Designing a nanobody against ribosomal protein uS11c

The target is uS11c from lamiid plants, a protein of the small subunit of the chloroplast ribosome. The site is a face of its beta sheet, together with the adjoining loops and helical residues.

Target sequence: MAKAIPRTGSRRNVRIGSRKSARRIPKGVIHVQASFNNTIVTVTDVRGRVVSWASAGTSGFKGTRRGTPFAAQTAATNAIHTVVDQGMQRAEVMIKGPGLGRDAALRAIRRSGILLTFVRDVTPMPHNGCRPPKKRRV

Starting nanobody: EVQLVESGGGLVQPGGSLTLSCAASGFAFSTNIMAWYRQAPGKKRELVAGIDNIGSAKYMDSVKGRFTISRDNAKNSVYLQMNSLRAEDTAVYYCAAIVPDGNFGTYWGQGTLVTVSS

Computed backbone of the complex, before any changes:
Amino acid sequence: MAKAIPRTGSRRNVRIGSRKSARRIPKGVIHVQASFNNTIVTVTDVRGRVVSWASAGTSGFKGTRRGTPFAAQTAATNAIHTVVDQGMQRAEVMIKGPGLGRDAALRAIRRSGILLTFVRDVTPMPHNGCRPPKKRRV
Amino acid sequence: EVQLVESGGGLVQPGGSLTLSCAASGFAFSTNIMAWYRQAPGKKRELVAGIDNIGSAKYMDSVKGRFTISRDNAKNSVYLQMNSLRAEDTAVYYCAAIVPDGNFGTYWGQGTLVTVSS
Repeated sequence: MAKAIPRTGSRRNVRIGSRKSARRIPKGVIHVQASFNNTIVTVTDVRGRVVSWASAGTSGFKGTRRGTPFAAQTAATNAIHTVVDQGMQRAEVMIKGPGLGRDAALRAIRRSGILLTFVRDVTPMPHNGCRPPKKRRV
Repeated sequence: EVQLVESGGGLVQPGGSLTLSCAASGFAFSTNIMAWYRQAPGKKRELVAGIDNIGSAKYMDSVKGRFTISRDNAKNSVYLQMNSLRAEDTAVYYCAAIVPDGNFGTYWGQGTLVTVSS
């Protein structure tokens, strides 16, 4: 009905591909922060500048569903969609955090067709034997 | 040392407006994602809005159209304009820096309380 080819009386032009970027980003870094209640996926170029990002919370998930593997998969898919369209072919992946979504996010990244040249878990390990001052101070 | 200092919280009536500010130091501000999170009593901290280094913003669904995140790289500051406030927006609001390069991590401010009440 009103959805097939919408004719919305406005003279607003239907813009297909109106933001056609000529920029190609063939190589980059994908950062996954997987906390217990959210997963944030950030894609950067090789110089560290953010090109795309998404999180479970900005992908339509609410409450405890934001920490689920499916929410993480969706966040990863949303974050990499743009860079796949911009021609990204190769990426390193940095994963941080104990959340349930880390494997799901990685699977979504692997399905994208981007060649993953390197996958690294950068989750910090505690160093409690040689005590530097704890910056938490709590 | 990364420091994030929030300000602008307070008591406001439903339907009112408030602007939160966050001054940042100790990191390369212009290359990271800045974000606002909030935590209501008894709830988990949730991402409200984020803005990348080129000014692209994303919002949780419940605040779209009411909240606007912005950044001023010259002042190393990020802002959250909150309009049409509702009681469910009552929370402690935290500024956050999501640093995807170098010391990959999320850094937090101390929080500023926003109370929306008649």

All structures and binding effects described here are computed predictions rather than measurements. Numbering runs sequentially along each chain, without an antibody scheme.

At the start, binder Ile33 in CDR1 and Asp52, Asn53 and Lys58 in CDR2 gather around target Val50 and Trp53. In CDR3, Pro100 meets target His31 and Thr44, while Phe104 lies across target His31, Val32, Gln33, Lys96 and Val122. The framework puts Leu47 against target Trp53 and Thr58, and Glu46 in a salt bridge with target Arg66. Each candidate makes swaps in the best binder so far, called the template.

1. Combining p.Ile33Val, p.Lys58His and p.Pro100Tyr is predicted to be very damaging. The swaps shorten the side chain facing target Thr42, Val50 and Trp53, replace the lysine lying along Trp53, and exchange a compact proline for a large ring near target His31. No reliable pose emerges, and the blame cannot be divided.

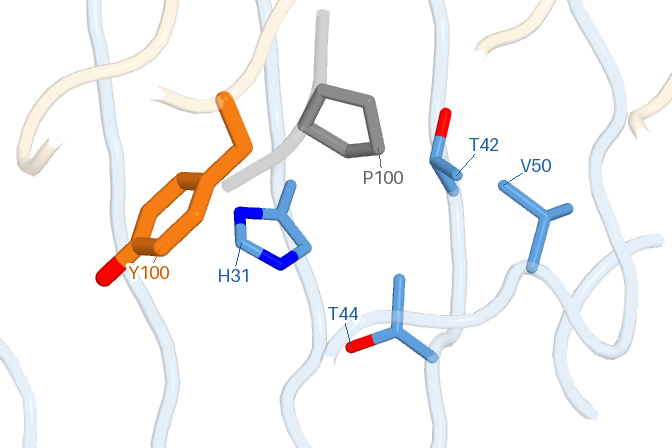
The p.Pro100Tyr swap, overlaid on the earlier pose, with the old side chain gray, the new one orange, and target His31, Thr42, Thr44 and Val50 blue. These views use one predicted model apiece and draw its polar contacts as dashes; a bond that most other predictions lack is treated as absent in the text.

2. With p.Asn53Tyr and p.Lys58Ile in CDR2, the modelled interaction gets much weaker. Binder Asn53 hydrogen-bonds to the backbone of target Val50, and Lys58 rests on target Trp53 and Thr58. A tyrosine and a branched isoleucine may not reproduce that geometry, but the candidate's placement is too uncertain to tell.

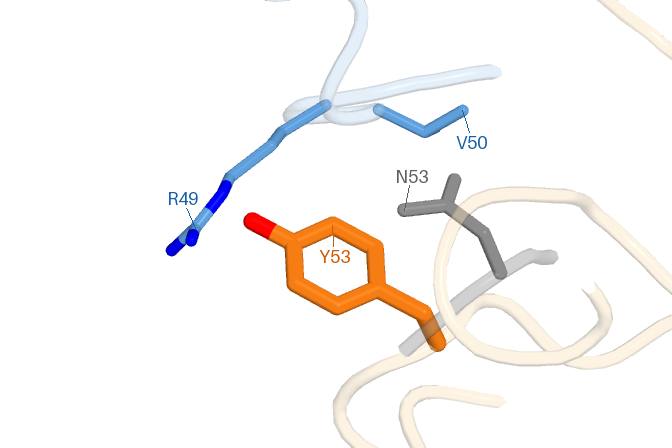
The p.Asn53Tyr swap beside target Arg49 and Val50.

3. The CDR3 pair p.Asp101Asn and p.Phe104Trp is superior by the score and becomes the template. Tryptophan keeps the phenylalanine's contacts, including the backbone hydrogen bond to target Lys96, and also reaches target Met94 and Ile95. Binder Asp101 only grazes target His31, whereas neutral Asn101 settles against target Gly48. The larger ring plausibly covers more of the sheet, though either swap could contribute.

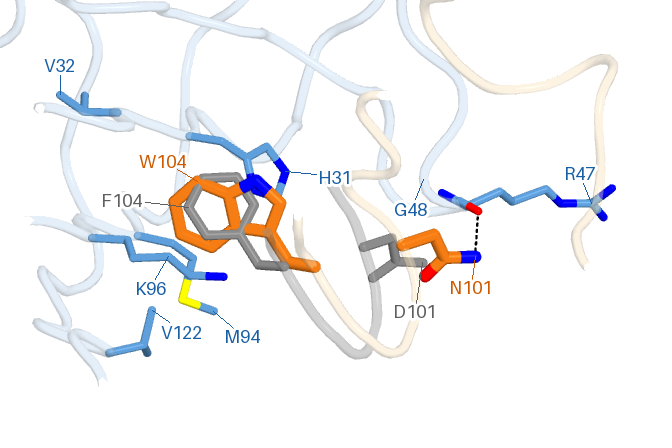
The p.Phe104Trp and p.Asp101Asn swaps among target His31, Gly48, Met94, Lys96 and Val122.

4. Together, p.Gly50Val, p.Asp52Leu and p.Gly105Tyr are expected to hurt badly. In the template, the two CDR2 residues have only marginal contact around target Trp53, as does CDR3 Gly105 at target Lys96. The candidate cannot be placed with confidence. Replacing two glycines could crowd the interface or strain the backbone.

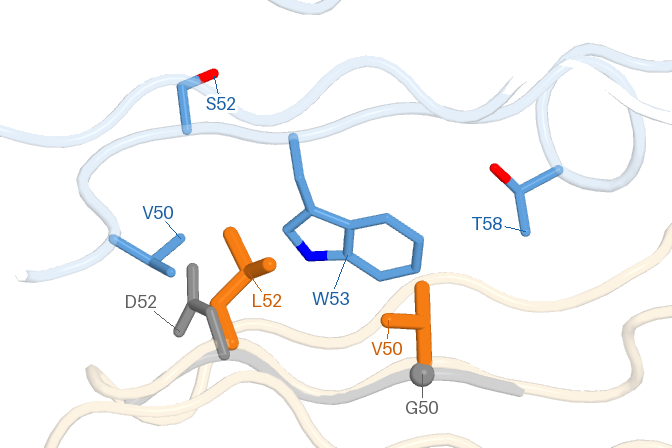
The p.Asp52Leu and p.Gly50Val swaps, overlaid on the earlier pose near target Val50, Ser52, Trp53 and Thr58.

5. A candidate carrying p.Thr31Ile, p.Ile33Val and p.Lys58Ser is far inferior by the score. Binder Thr31 merely brushes the target loop from Gly48 to Val50, but Ile33 and Lys58 both press on target Trp53. Shortening them may uncover that ring, although there is no dependable pose to check.

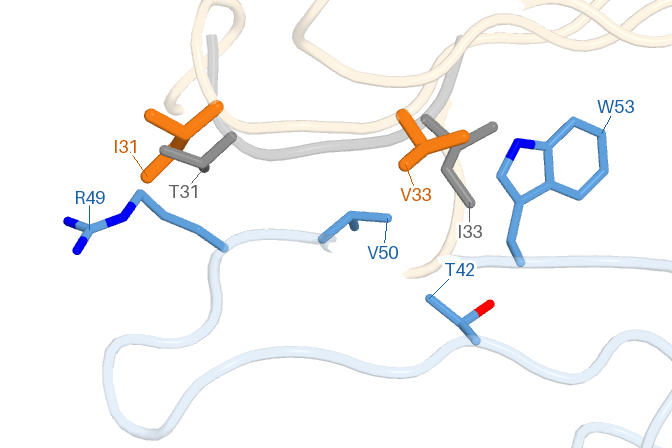
The p.Ile33Val and p.Thr31Ile swaps, overlaid on the earlier pose near target Thr42, Arg49, Val50 and Trp53.

6. The swaps p.Asn53Phe, p.Ser56Ile and p.Trp104Thr make the modelled interaction much weaker, leaving no convincing pose. The two CDR2 residues hardly engage the target in this template, while Trp104 spans a broad patch. Threonine is too small to cover it, making that swap the natural suspect of the three.

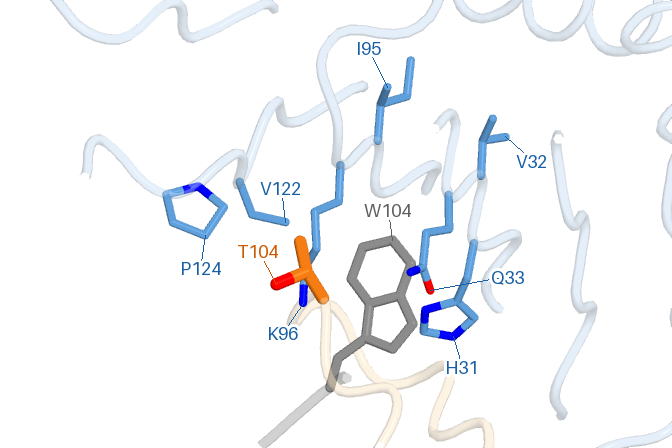
The p.Trp104Thr swap, overlaid on the earlier pose near target His31, Gln33, Lys96 and Val122.

7. Pairing p.Ile33Ala with p.Lys58Ser is predicted to be severely damaging. Both swaps remove carbon atoms from side chains that lie against target Trp53, and the binder finds no clear placement. As in candidate 5, lost nonpolar contact is a reasonable explanation, but the two positions are not separated.

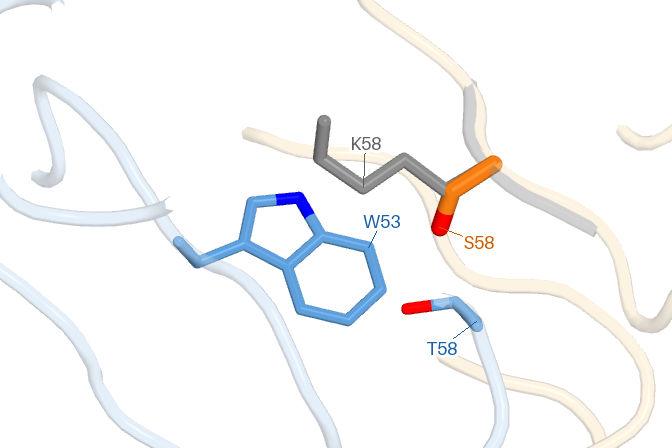
The p.Lys58Ser swap, overlaid on the earlier pose beside target Trp53 and Thr58.

8. In CDR2, p.Ile51Pro, p.Asn53Gly and p.Tyr59Leu are expected to hurt greatly. The original residues only skim target Trp53, Val50 and Thr58, respectively, so direct contacts do little to explain why the pose becomes unreliable. Proline and glycine may instead disturb the shape of the backbone.

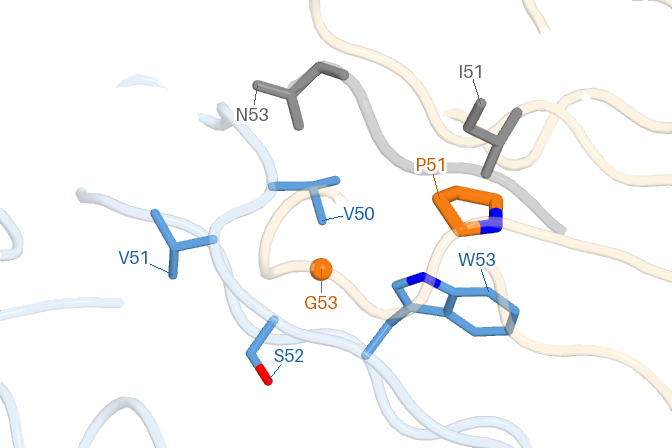
The p.Asn53Gly and p.Ile51Pro swaps, overlaid on the earlier pose along target Val50 to Trp53.

9. The set p.Asn32His, p.Ser56Met and p.Lys58Gly is far inferior by the score and yields no trustworthy pose. Binder Asn32 and Ser56 are peripheral, whereas glycine deletes the lysine side chain that covers target Trp53 and Thr58. That is the most obvious loss, though not necessarily the decisive one.

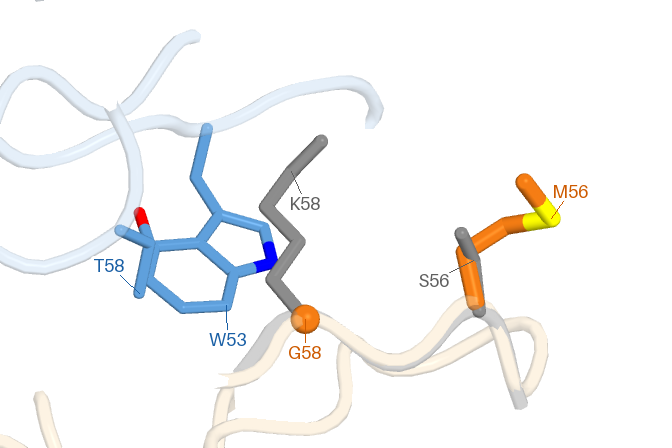
The p.Lys58Gly and p.Ser56Met swaps, overlaid on the earlier pose near target Trp53 and Thr58.

10. With p.Asp52Phe alone, the modelled interaction gets much stronger, and this candidate becomes the template. The CDR2 aspartate scarcely reaches target Val50 and Trp53, but phenylalanine lies along the whole stretch from Val50 to Trp53. A nonpolar ring probably suits this surface better than a carboxylate, which is costly to take out of water. Elsewhere, binder Ser56 gains a backbone hydrogen bond to target Trp53, and binder Thr106 loses its hydrogen bond to target Gln33.

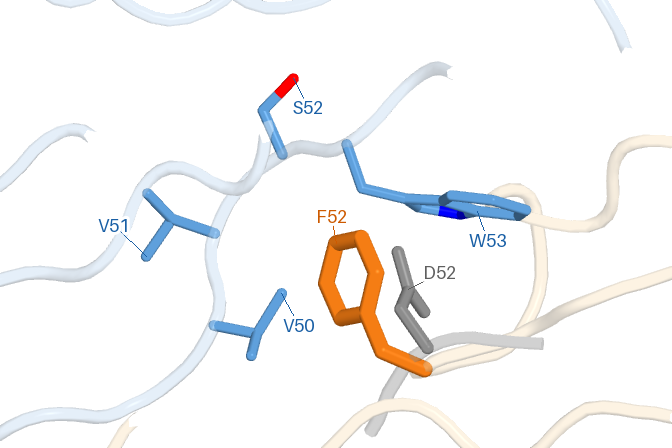
The p.Asp52Phe swap beside target Val50, Val51, Ser52 and Trp53.

11. The single reversion p.Trp104Phe is predicted to be highly damaging. The indole extends from target His31 across to Met94, Ile95 and Lys96, and with the smaller ring the pose becomes uncertain. Although the starting binder docks with phenylalanine, this comparison isolates a strong preference for tryptophan in the present template, probably for its wider reach.

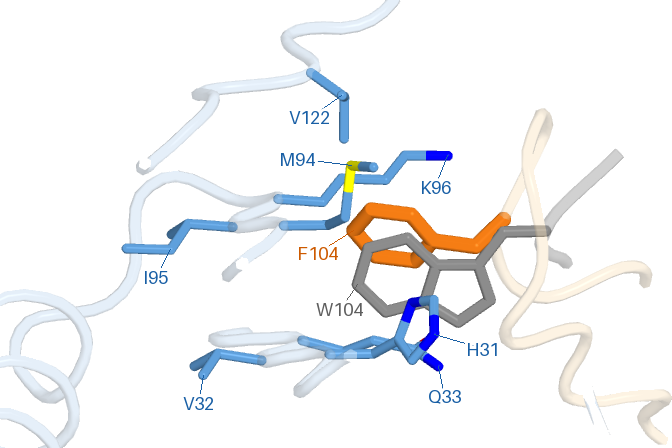
The p.Trp104Phe swap among target His31, Gln33, Met94, Ile95 and Lys96.

12. On its own, p.Asn32Met in CDR1 is expected to hurt severely. The asparagine makes only glancing contact with target Val50, yet methionine leaves no credible pose. The contacts do not explain this; the asparagine may help shape its own loop.

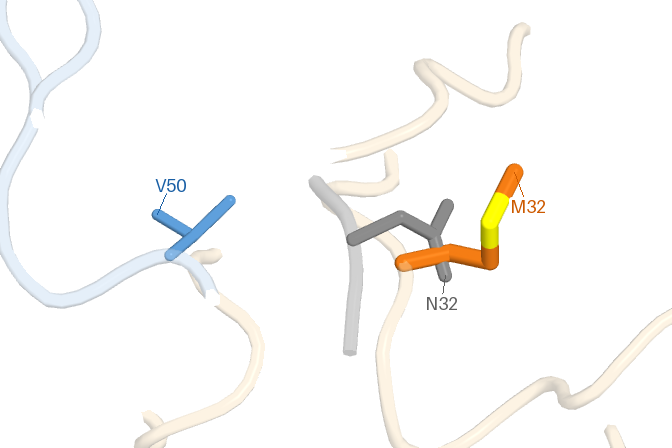
The p.Asn32Met swap, overlaid on the earlier pose beside target Val50.

13. The combination p.Thr31Asp, p.Phe52Ile and p.Pro100Val is predicted to be advantageous, and all three pass into the template. Binder Asp31 retains contact with target Arg49, where its negative charge may help, and adds a backbone-to-backbone hydrogen bond with target Val50. Binder Ile52 keeps target Val50, Val51 and Trp53 but releases Ser52. Binder Val100 stays on target His31 and trades Thr44 and Val50 for Thr42. Meanwhile, binder Trp104 gains a hydrogen bond to target Gln33, and binder Ser56 loses its bond to target Trp53. The credit belongs to the set as a whole.

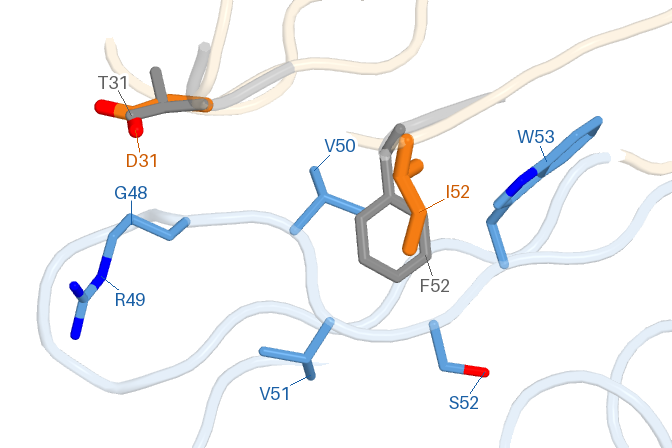
The p.Phe52Ile and p.Thr31Asp swaps along target Gly48 to Trp53, with the old binder overlaid on the new pose.

14. Making p.Asn32Val and p.Ile33Asn in CDR1 gives a candidate inferior by the score. Binder position 32 still just grazes target Val50. Binder Asn33 keeps target Trp53 but loses the isoleucine's contacts with Thr42 and Val50, and binder Lys58 slips off target Ala54. A polar amide seems a poor match for this largely nonpolar patch, although the neighbouring swap may share the cost.

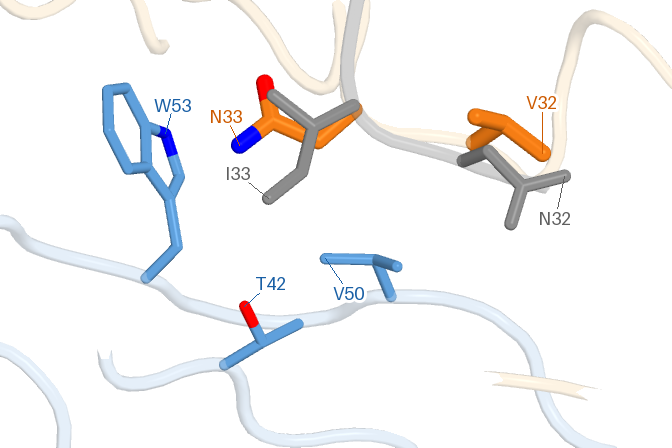
The p.Ile33Asn and p.Asn32Val swaps near target Thr42, Val50 and Trp53.

15. After p.Asp31Tyr, p.Ile52His and p.Thr106His, the modelled interaction gets far weaker and the pose is unresolved. The candidate gives up the acid beside target Arg49 and puts a more polar ring at the position facing target Val50, Val51 and Trp53. Either could matter, as could the change at binder Thr106, despite its faint contact with target Gln33.

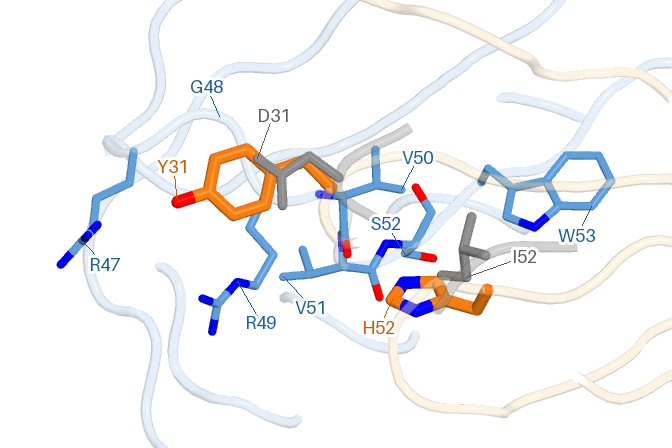
The p.Ile52His and p.Asp31Tyr swaps along target Arg47 to Trp53.

16. Introducing p.Tyr59Arg, p.Val100Trp and p.Tyr107His is expected to hurt considerably. Binder position 59 remains marginal near target Thr58, and binder position 107 has no steady contact before or after. Binder Trp100 adds target Thr44 to His31 and Thr42, but Asn101 leaves target Gly48, and Trp104 loses both target Val32 and its hydrogen bond to Gln33. The extra bulk may displace the rest of CDR3.

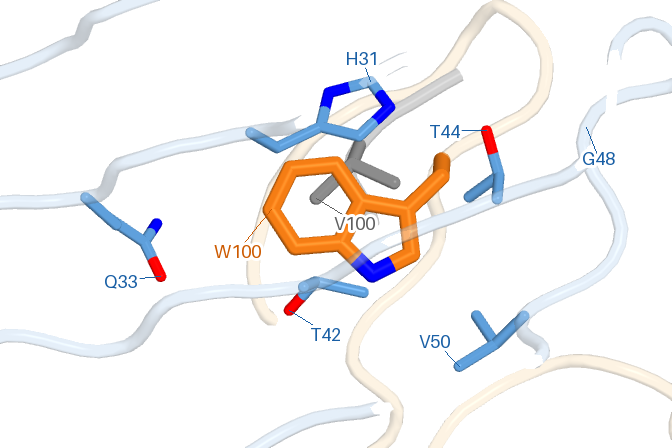
The p.Val100Trp swap among target His31, Gln33, Thr42 and Thr44.

17. The candidate with p.Asp31Thr, p.Val100Leu and p.Trp104Phe is far inferior by the score. Binder Thr31 loses the contact with target Arg49 and the backbone bond to Val50. Binder Phe104 gives up target Val32, Ile95 and the Gln33 hydrogen bond, consistent with candidate 11, while Leu100 keeps the valine's partners. Binder Ile52, Lys58 and Asn101 also lose target Val51, Ala54 and Gly48, respectively, suggesting a general loosening.

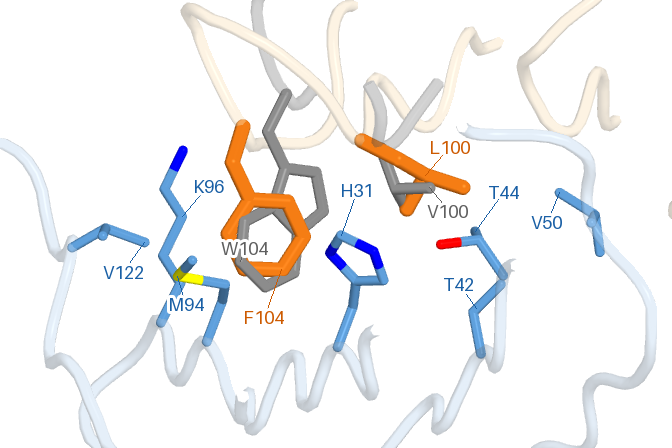
The p.Trp104Phe and p.Val100Leu swaps among target His31, Thr42, Met94, Lys96 and Val122.

The best design overall is candidate 13, which carries p.Thr31Asp, p.Asp52Ile, p.Pro100Val, p.Asp101Asn and p.Phe104Trp relative to the start. It is far superior to the starting binder by the score, and its interface is predicted with confidence.

Final sequence: EVQLVESGGGLVQPGGSLTLSCAASGFAFSDNIMAWYRQAPGKKRELVAGIINIGSAKYMDSVKGRFTISRDNAKNSVYLQMNSLRAEDTAVYYCAAIVVNGNWGTYWGQGTLVTVSS

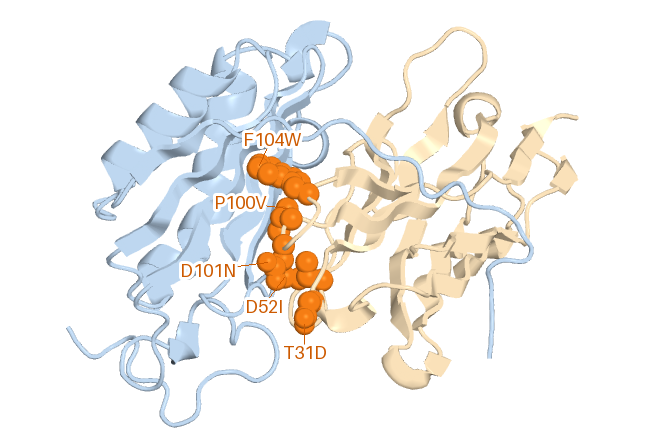
The final complex, with the target pale blue, the binder pale orange, and side chains that differ from the start as orange spheres.

The predictions favor a binder that covers two patches on this target. One, around target His31, Gln33 and Met94 to Lys96, calls for tryptophan at binder position 104, offering a broad ring and hydrogen bonds. The other, around target Val50 and Trp53, favors Ile33 and a hydrophobic residue at binder position 52. Phenylalanine there has the only isolated evidence, isoleucine serves in the best design, and leucine does not rescue a candidate that also loses two glycines.

Around these, the predictions support binder Asp31 beside target Arg49, a compact Val100 and a neutral Asn101, all tested only in combination. They also favor keeping the long Lys58 across target Trp53, though it is never swapped alone. Framework Glu46 and Leu47 retain their contacts but go untested. The changes to avoid, on this computed evidence, are smaller rings at binder position 104, shorter or polar residues at 33, large aromatics at 100, and replacement of Asn32, whose slight contact with the target understates its predicted importance.